# Shaping a helical minibinder against a Lysobacter amidohydrolase

The target is an amidohydrolase from Lysobacter, possibly a single domain of the full protein.

Target sequence: MGCDIHVHLERRDERGRFVEIPQVPDEYPLGVRNYSRFAFLAGVRNWANIIPLSSPRGLPHDVSATVREQSDEWDVDGHSHSWLTLHELLTFDYDQPLLFREGGRDPRCTEATYRELLDEEFLSELRDLQASGVARVVFWFDN

The site consists mostly of loops, which an 86-residue minibinder faces with two helices.

Starting binder: NRQQELRERRRRLQEDYQEEEQRTQRTMNMLANLLHRLLSAPDAGSPQTQRKIAQVEQDYYELDDFAEQLEREYQQEKQQIRRQEQ

Computed backbone of the complex, before any changes:
Amino acid sequence: MGCDIHVHLERRDERGRFVEIPQVPDEYPLGVRNYSRFAFLAGVRNWANIIPLSSPRGLPHDVSATVREQSDEWDVDGHSHSWLTLHELLTFDYDQPLLFREGGRDPRCTEATYRELLDEEFLSELRDLQASGVARVVFWFDN
Amino acid sequence: NRQQELRERRRRLQEDYQEEEQRTQRTMNMLANLLHRLLSAPDAGSPQTQRKIAQVEQDYYELDDFAEQLEREYQQEKQQIRRQEQ
């Protein structure tokens, strides 16, 4: 039993519309089951009780047709749909101290900063996505 | 119609599970922080404080077991509804 993330990458076309960057076989950027990442991205599996980058935003109203089709295929099995721009993800101050919701730090959370909570591969994956022209990540979860 | 009713039942089931799971996690976080405060207190060695520690630990593990059962029941109920949708 567990929770998985389903990530879809979007870029802007020449007219400023979002289009999906096609998935490459055997490449699943940001797709690993990592509950610290889920907590940061959307407050999902947020056992450490951190303040996330964002609560779930739903699918963006201007989501690409192919990503909308993927979300529709998940139907009611998907939950906590959201999106974040690469700009938001890359300009976040990961060296700030972790902030916690009401109730405070979970004692099992020994990390001091968002950078320490998140693995080094997370930030490196974000930089790779930027280099590949990704403008926005759209995602949801299932259990 | 039947298919729409089943899909709506799955949606409600998912929403109810997420809400209850979040409540359970908030309570577990509260108990974990209470436990930390009791273990760090100057009187942590006293018999009275040790009894409180034991009770909070028991409550925490019982709630953790409840959270696991909640997820299992959700998966079982989801699968039952999905079979009826076939």

At one end of the site, the target's acidic Asp75 and Asp77 flank Val76 and meet arginines from binder helix 1. That helix continues past the target's His79, Trp47 and Pro107, while helix 2 reaches its Met1, Arg45, Arg108 and Asn143.

All structures and binding outcomes here come from computation, not laboratory measurement. Each round makes replacements in the parent sequence, meaning the best design so far.

## Round 1: R72F

Against the parent sequence, R72F is predicted to make a far poorer binder. Arg72, on binder helix 2, rests against the target's Met1. Phenylalanine might seem a natural partner for methionine, but the variant has no reliably modelled position on the target, so the cause is unclear.

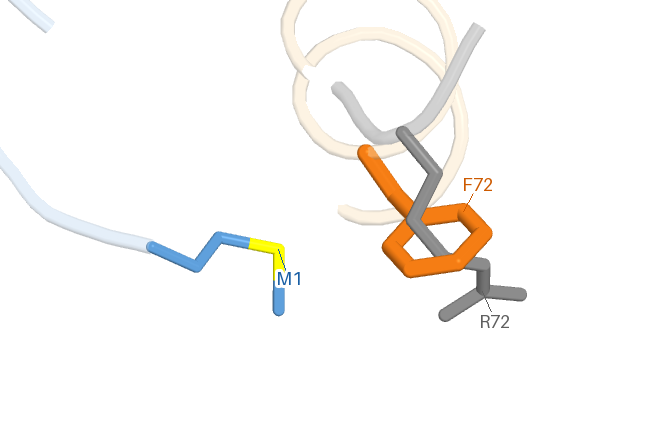
R72F beside target Met1, with the old side chain in gray, the new one in orange and the target in blue. Only one of the repeated predictions is pictured each time, with dashes for its possible hydrogen bonds; the text counts only contacts that most of the models share.

## Round 2: N29D

With N29D, predicted binding deteriorates sharply. Asn29, on binder helix 1, only grazes the target's Asn49 and Asp106. Aspartate adds a negative charge that Asp106 may repel, though no dependable complex emerges to confirm this.

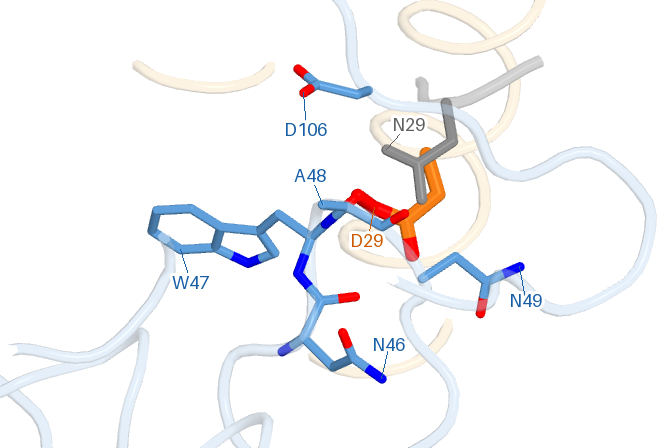
N29D among target residues including Asn46, Asn49 and Asp106.

## Round 3: R11E

With R11E, the binder is expected to bind much less tightly. Arg11 of helix 1 lies against the target's Val76, whereas the variant's placement is uncertain. Glutamate plausibly suits this spot poorly because that valine sits between two aspartates.

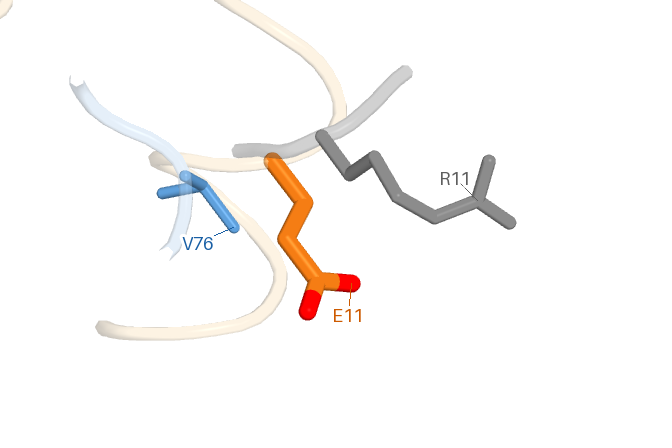
R11E next to target Val76.

## Round 4: R10M and E21D

The mutant carrying R10M and E21D should, by prediction, bind far less avidly than the parent sequence. On helix 1, Arg10 forms salt bridges with the target's Asp75 and Asp77 and leans on Val76, while binder Glu21 skims the target's Arg45 and Trp47. The mutant has no convincing pose. Methionine cannot form salt bridges, but either replacement could be responsible.

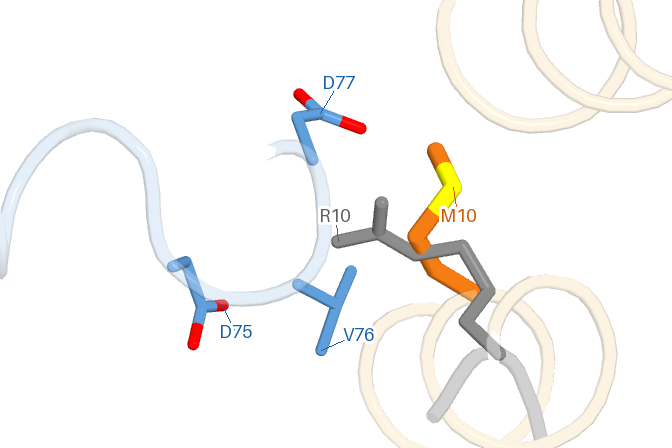
R10M beside target Asp75, Val76 and Asp77.

## Round 5: K78Y

K78Y is predicted to leave a much poorer binder. Lys78 of helix 2 hydrogen-bonds to the backbone of the target's Asn143. A rigid ring may be unable to stand in for that flexible, charged donor, although the new complex is too uncertain to tell.

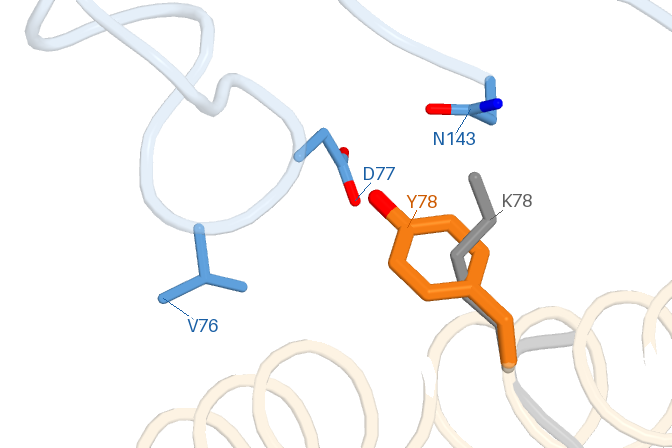
K78Y laid onto the parent's pose, near target Val76, Asp77 and Asn143.

## Round 6: R10D and Q18Y

When R10D and Q18Y come together, computed binding falls steeply. Both are on helix 1, where Arg10 pairs with the target's aspartates and Gln18 hydrogen-bonds to its His79 and Asn143. No trustworthy pose results. Charge repulsion at position 10 and crowding at 18 are both possible and cannot be separated.

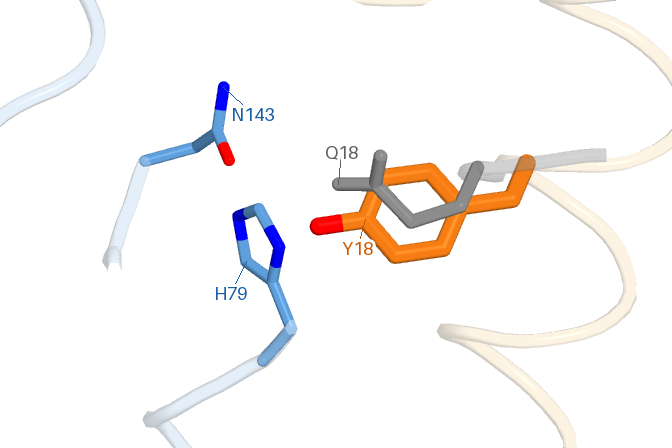
Q18Y laid onto the parent's pose, beside target His79 and Asn143.

## Round 7: A32V

With A32V, the binder is expected to bind about as tightly as before. Ala32 of helix 1 sits against the target's Pro107, whereas valine only brushes that proline and nearby Gly103, Gly104 and Arg105. Binder Glu21 and Ala67 gain contact with the target's Trp47, and binder Arg7 with its Val76, but binder Asn33 loses its hydrogen bond to the Gly103 backbone. These changes may cancel out, and alanine stays.

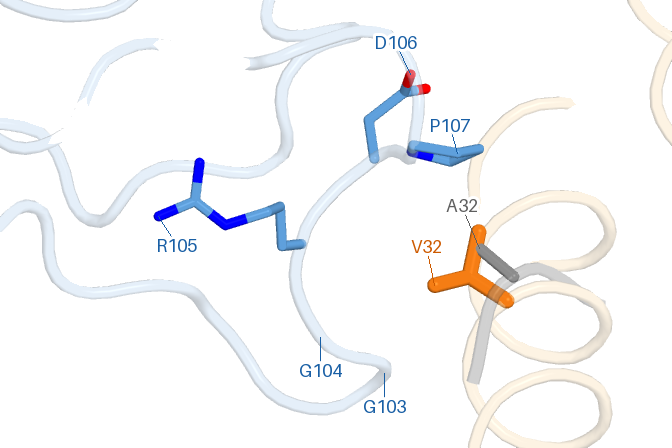
A32V near target Gly103 through Pro107, with the old binder laid onto the new pose.

## Round 8: R10H

The R10H mutant is modelled as binding far less avidly, with no clear docking position. Histidine is shorter than arginine and mostly neutral, so it probably cannot sustain the salt bridges to the target's Asp75 and Asp77. This single replacement gives direct evidence that binder Arg10 matters.

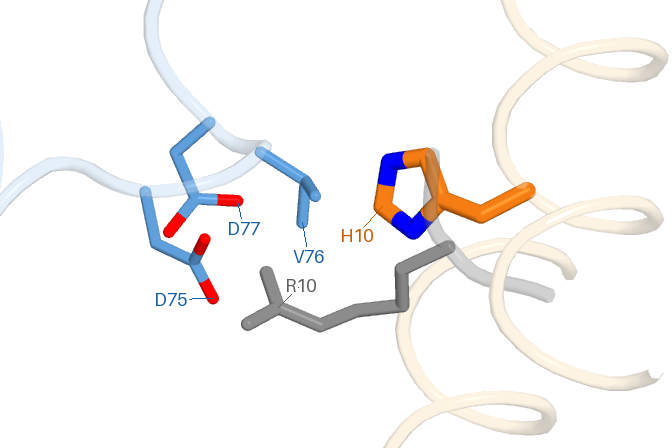
R10H facing target Asp75, Val76 and Asp77.

## Round 9: R10Y and Q75L

Together, R10Y and Q75L are predicted to give a far poorer binder. Tyrosine removes the charge facing the target's aspartates, and leucine cannot make the hydrogen bond from Gln75 of helix 2 to the target's Asn143 backbone. With no credible complex to inspect, either loss may contribute.

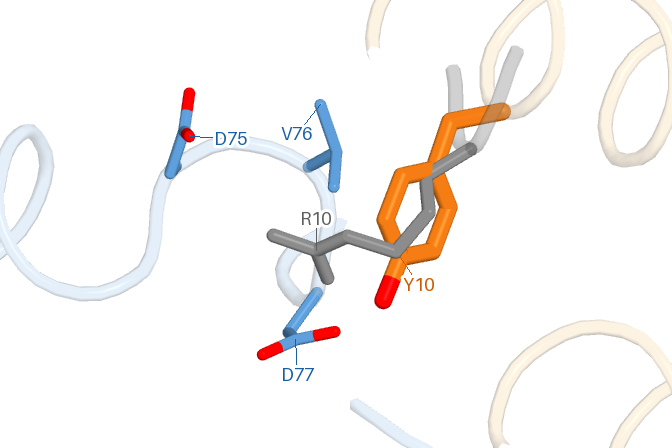
R10Y alongside target Asp75, Val76 and Asp77.

## Round 10: R7N

After R7N, predicted binding deteriorates greatly. Arg7 of helix 1 forms a salt bridge with the target's Asp75. The variant cannot be placed with confidence, but short, neutral asparagine is unlikely to preserve that attraction.

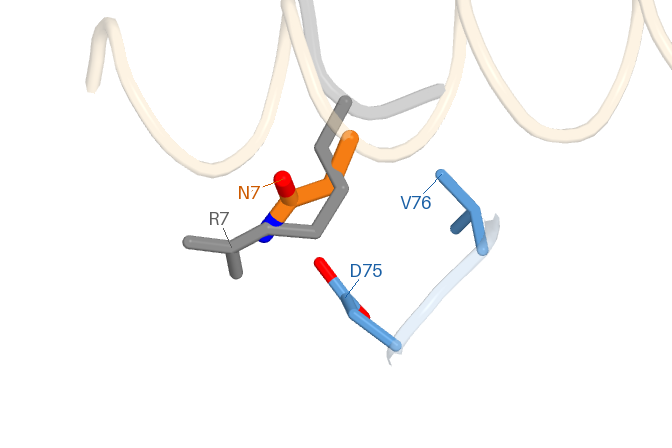
R7N laid onto the parent's pose, near target Asp75 and Val76.

## Round 11: E21A

With E21A, the binder is expected to hold much less tightly, and its pose becomes unreliable. Glu21 of helix 1 makes only glancing contact with the target's Arg45 and Trp47, which hardly explains so large an effect. Lost attraction to the positive Arg45 is one possibility.

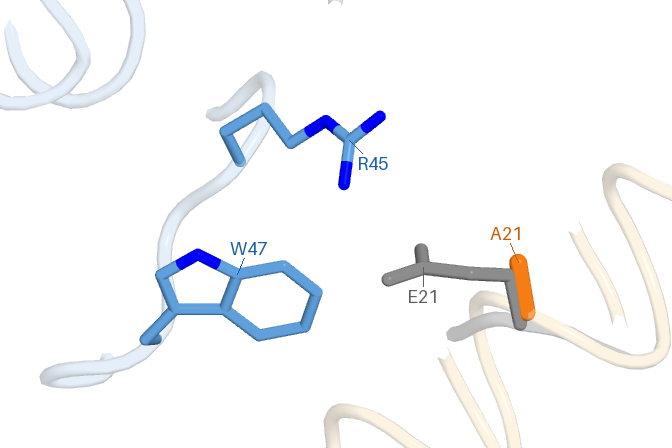
E21A beside target Arg45 and Trp47.

## Round 12: R7H and R72L

The mutant with R7H and R72L is predicted to bind far less avidly. It replaces the binder's partners for target Asp75 and Met1, and yields no dependable pose. Other single replacements at both positions also fare badly, so neither can be singled out. The parent sequence is still the starting design.

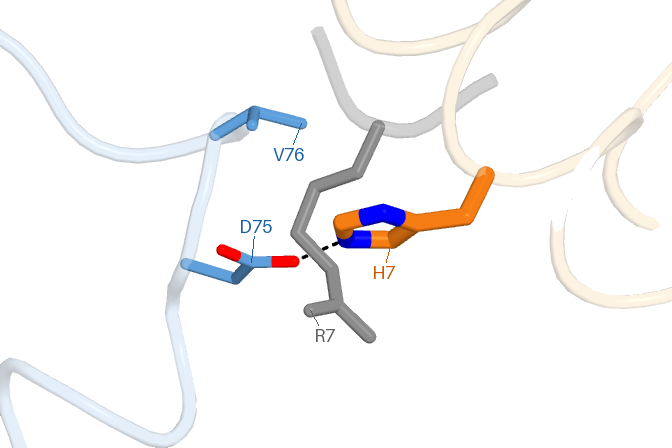
R7H near target Asp75 and Val76.

## Round 13: Q14N

Against the parent sequence, Q14N is predicted to make a far better binder. Gln14 of helix 1 rests on the target's His79. Asparagine, one methylene shorter, instead hydrogen-bonds to the target's Asp77 and the backbone of Val76.

The pose shifts too: binder Arg7, Arg10 and Glu21 settle against target Val76, Asp77 and Trp47, respectively, while binder Asn33 loses its bond to the target's Gly103 backbone. The shorter amide seems to seat the helix better on the acidic loop. Q14N is carried forward.

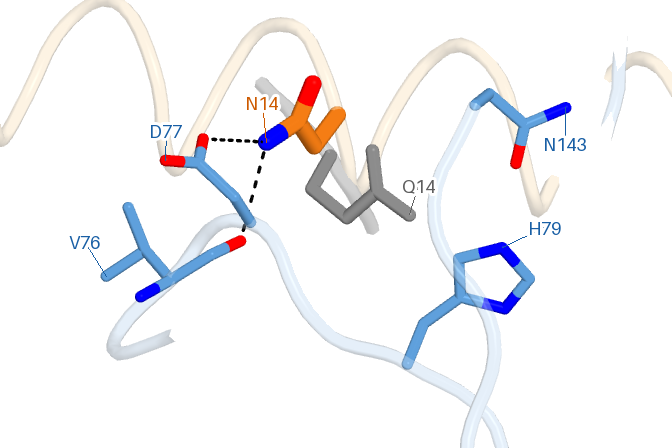
Q14N among target Val76, Asp77, His79 and Asn143.

## Round 14: R10M and K78R

With R10M and K78R, computed binding drops far below that of the new parent sequence. In that parent, Arg10 lies against the target's Asp77 in a salt bridge, and Lys78 bonds to its Asn143 backbone. The variant's contacts cannot be trusted. K78R preserves charge, making R10M the likelier cause, but neither is tested alone.

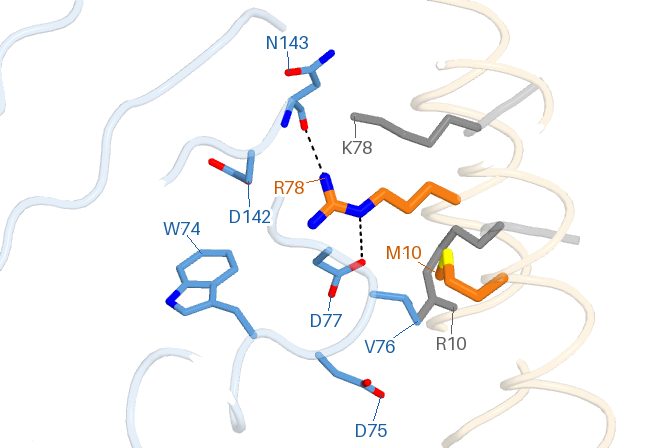
R10M and K78R with target residues including Asp75, Asp77 and Asn143.

## Round 15: Q18N

With Q18N, the binder is expected to bind about as tightly as its parent. At this helix 1 position, either amide touches the target's His79 and hydrogen-bonds to Asn143, which may explain the tolerance. Binder Asn33 and Tyr60 gain hydrogen bonds to target Asn49 and Arg101, respectively, while binder Glu21 loses a salt bridge to target Arg45. Glutamine is retained.

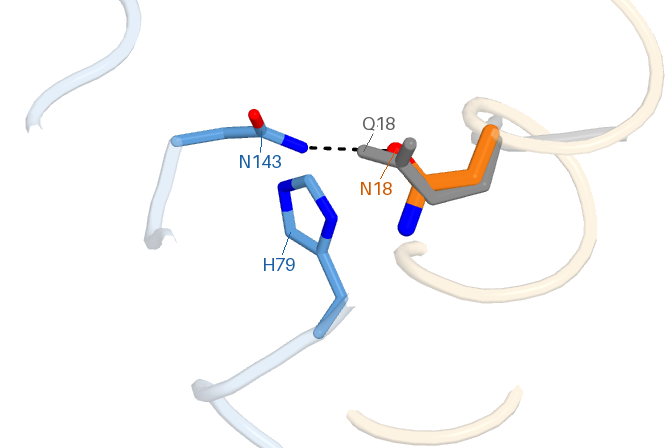
Q18N beside target His79 and Asn143.

## Round 16: Y17F and Q75Y

The mutant carrying Y17F and Q75Y is predicted to bind more avidly than the parent sequence. Position 17 of helix 1 remains peripheral, with phenylalanine just grazing the target's Asn143. On helix 2, Gln75 touches the target's Met1, whereas tyrosine lies against both Met1 and Asn143 and hydrogen-bonds to Arg45 and the Gly2 backbone.

Elsewhere, binder Tyr60 engages target Arg101, while target Asp77 loses its packing with binder Arg10 and its hydrogen bond with Asn14. The ring and hydroxyl of Tyr75 offer a plausible explanation, but the credit belongs to the pair. Both are carried forward.

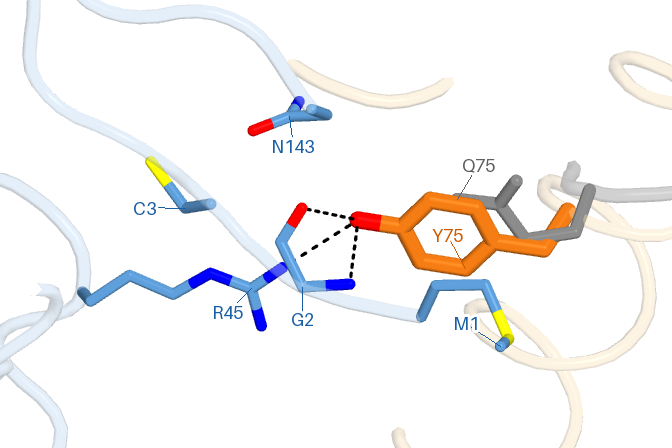
Q75Y among target Met1, Gly2, Cys3, Arg45 and Asn143.

## Round 17: Y60W

Against the parent sequence, Y60W is predicted to make a better binder. Tyr60 of helix 2 nestles against the target's Arg101, Arg105, Asp106 and Pro107 and hydrogen-bonds to Arg101. Tryptophan keeps the packing without that bond, suggesting that this loop rewards a broad aromatic face.

Binder Arg10 and Asn14 also recover their contacts with target Asp77, and binder Asn29 trades a hydrogen bond to target Arg101 for one to the Asn49 backbone. Binder Ala32 leaves Arg101, and binder Glu57 loses a salt bridge to target Arg108. Y60W is kept.

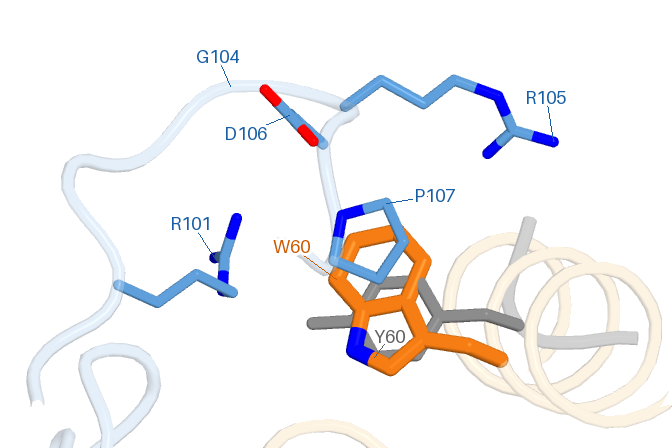
Y60W beside target Arg101, Gly104, Arg105, Asp106 and Pro107.

## The resulting design

The best design combines Q14N, Y17F, Y60W and Q75Y, and is predicted to bind far better than the start, with a confidently modelled interface.

Final binder: NRQQELRERRRRLNEDFQEEEQRTQRTMNMLANLLHRLLSAPDAGSPQTQRKIAQVEQDWYELDDFAEQLEREYYQEKQQIRRQEQ

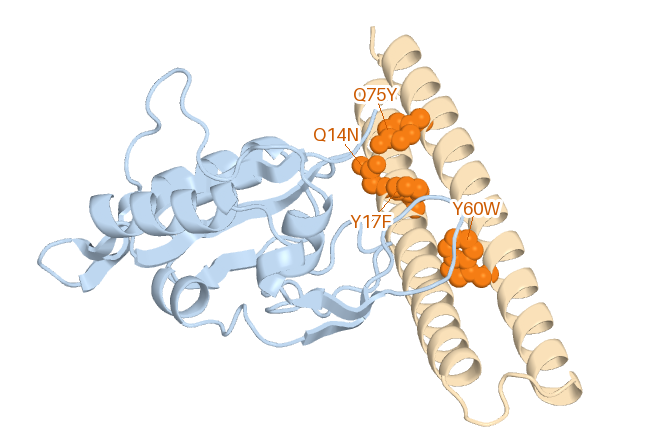
The final complex, with the target in pale blue, the binder in pale orange and the changed side chains as orange spheres.

## What this target wants

At the target's Asp75 to Asp77 loop, the predictions favor long, positive arginines at binder positions 7, 10 and 11, with a short, hydrogen-bonding asparagine at 14. Either amide serves at 18, and glutamate at 21 suits the target's Arg45 and Trp47.

On helix 2, they favor tryptophan at 60 against the target's Arg101 to Pro107 loop, and lysine at 78 for its Asn143 backbone. Tyrosine at 75, tested only alongside Phe17, fits against the target's Met1 and Asn143.

The predictions argue against removing positive charge near the acidic loop, placing acids at binder positions 11 or 29, trimming Glu21 to alanine, or introducing the aromatic rings tried at 72 and 78. Even lightly touching positions deserve care, since changing them can cost much of the predicted binding.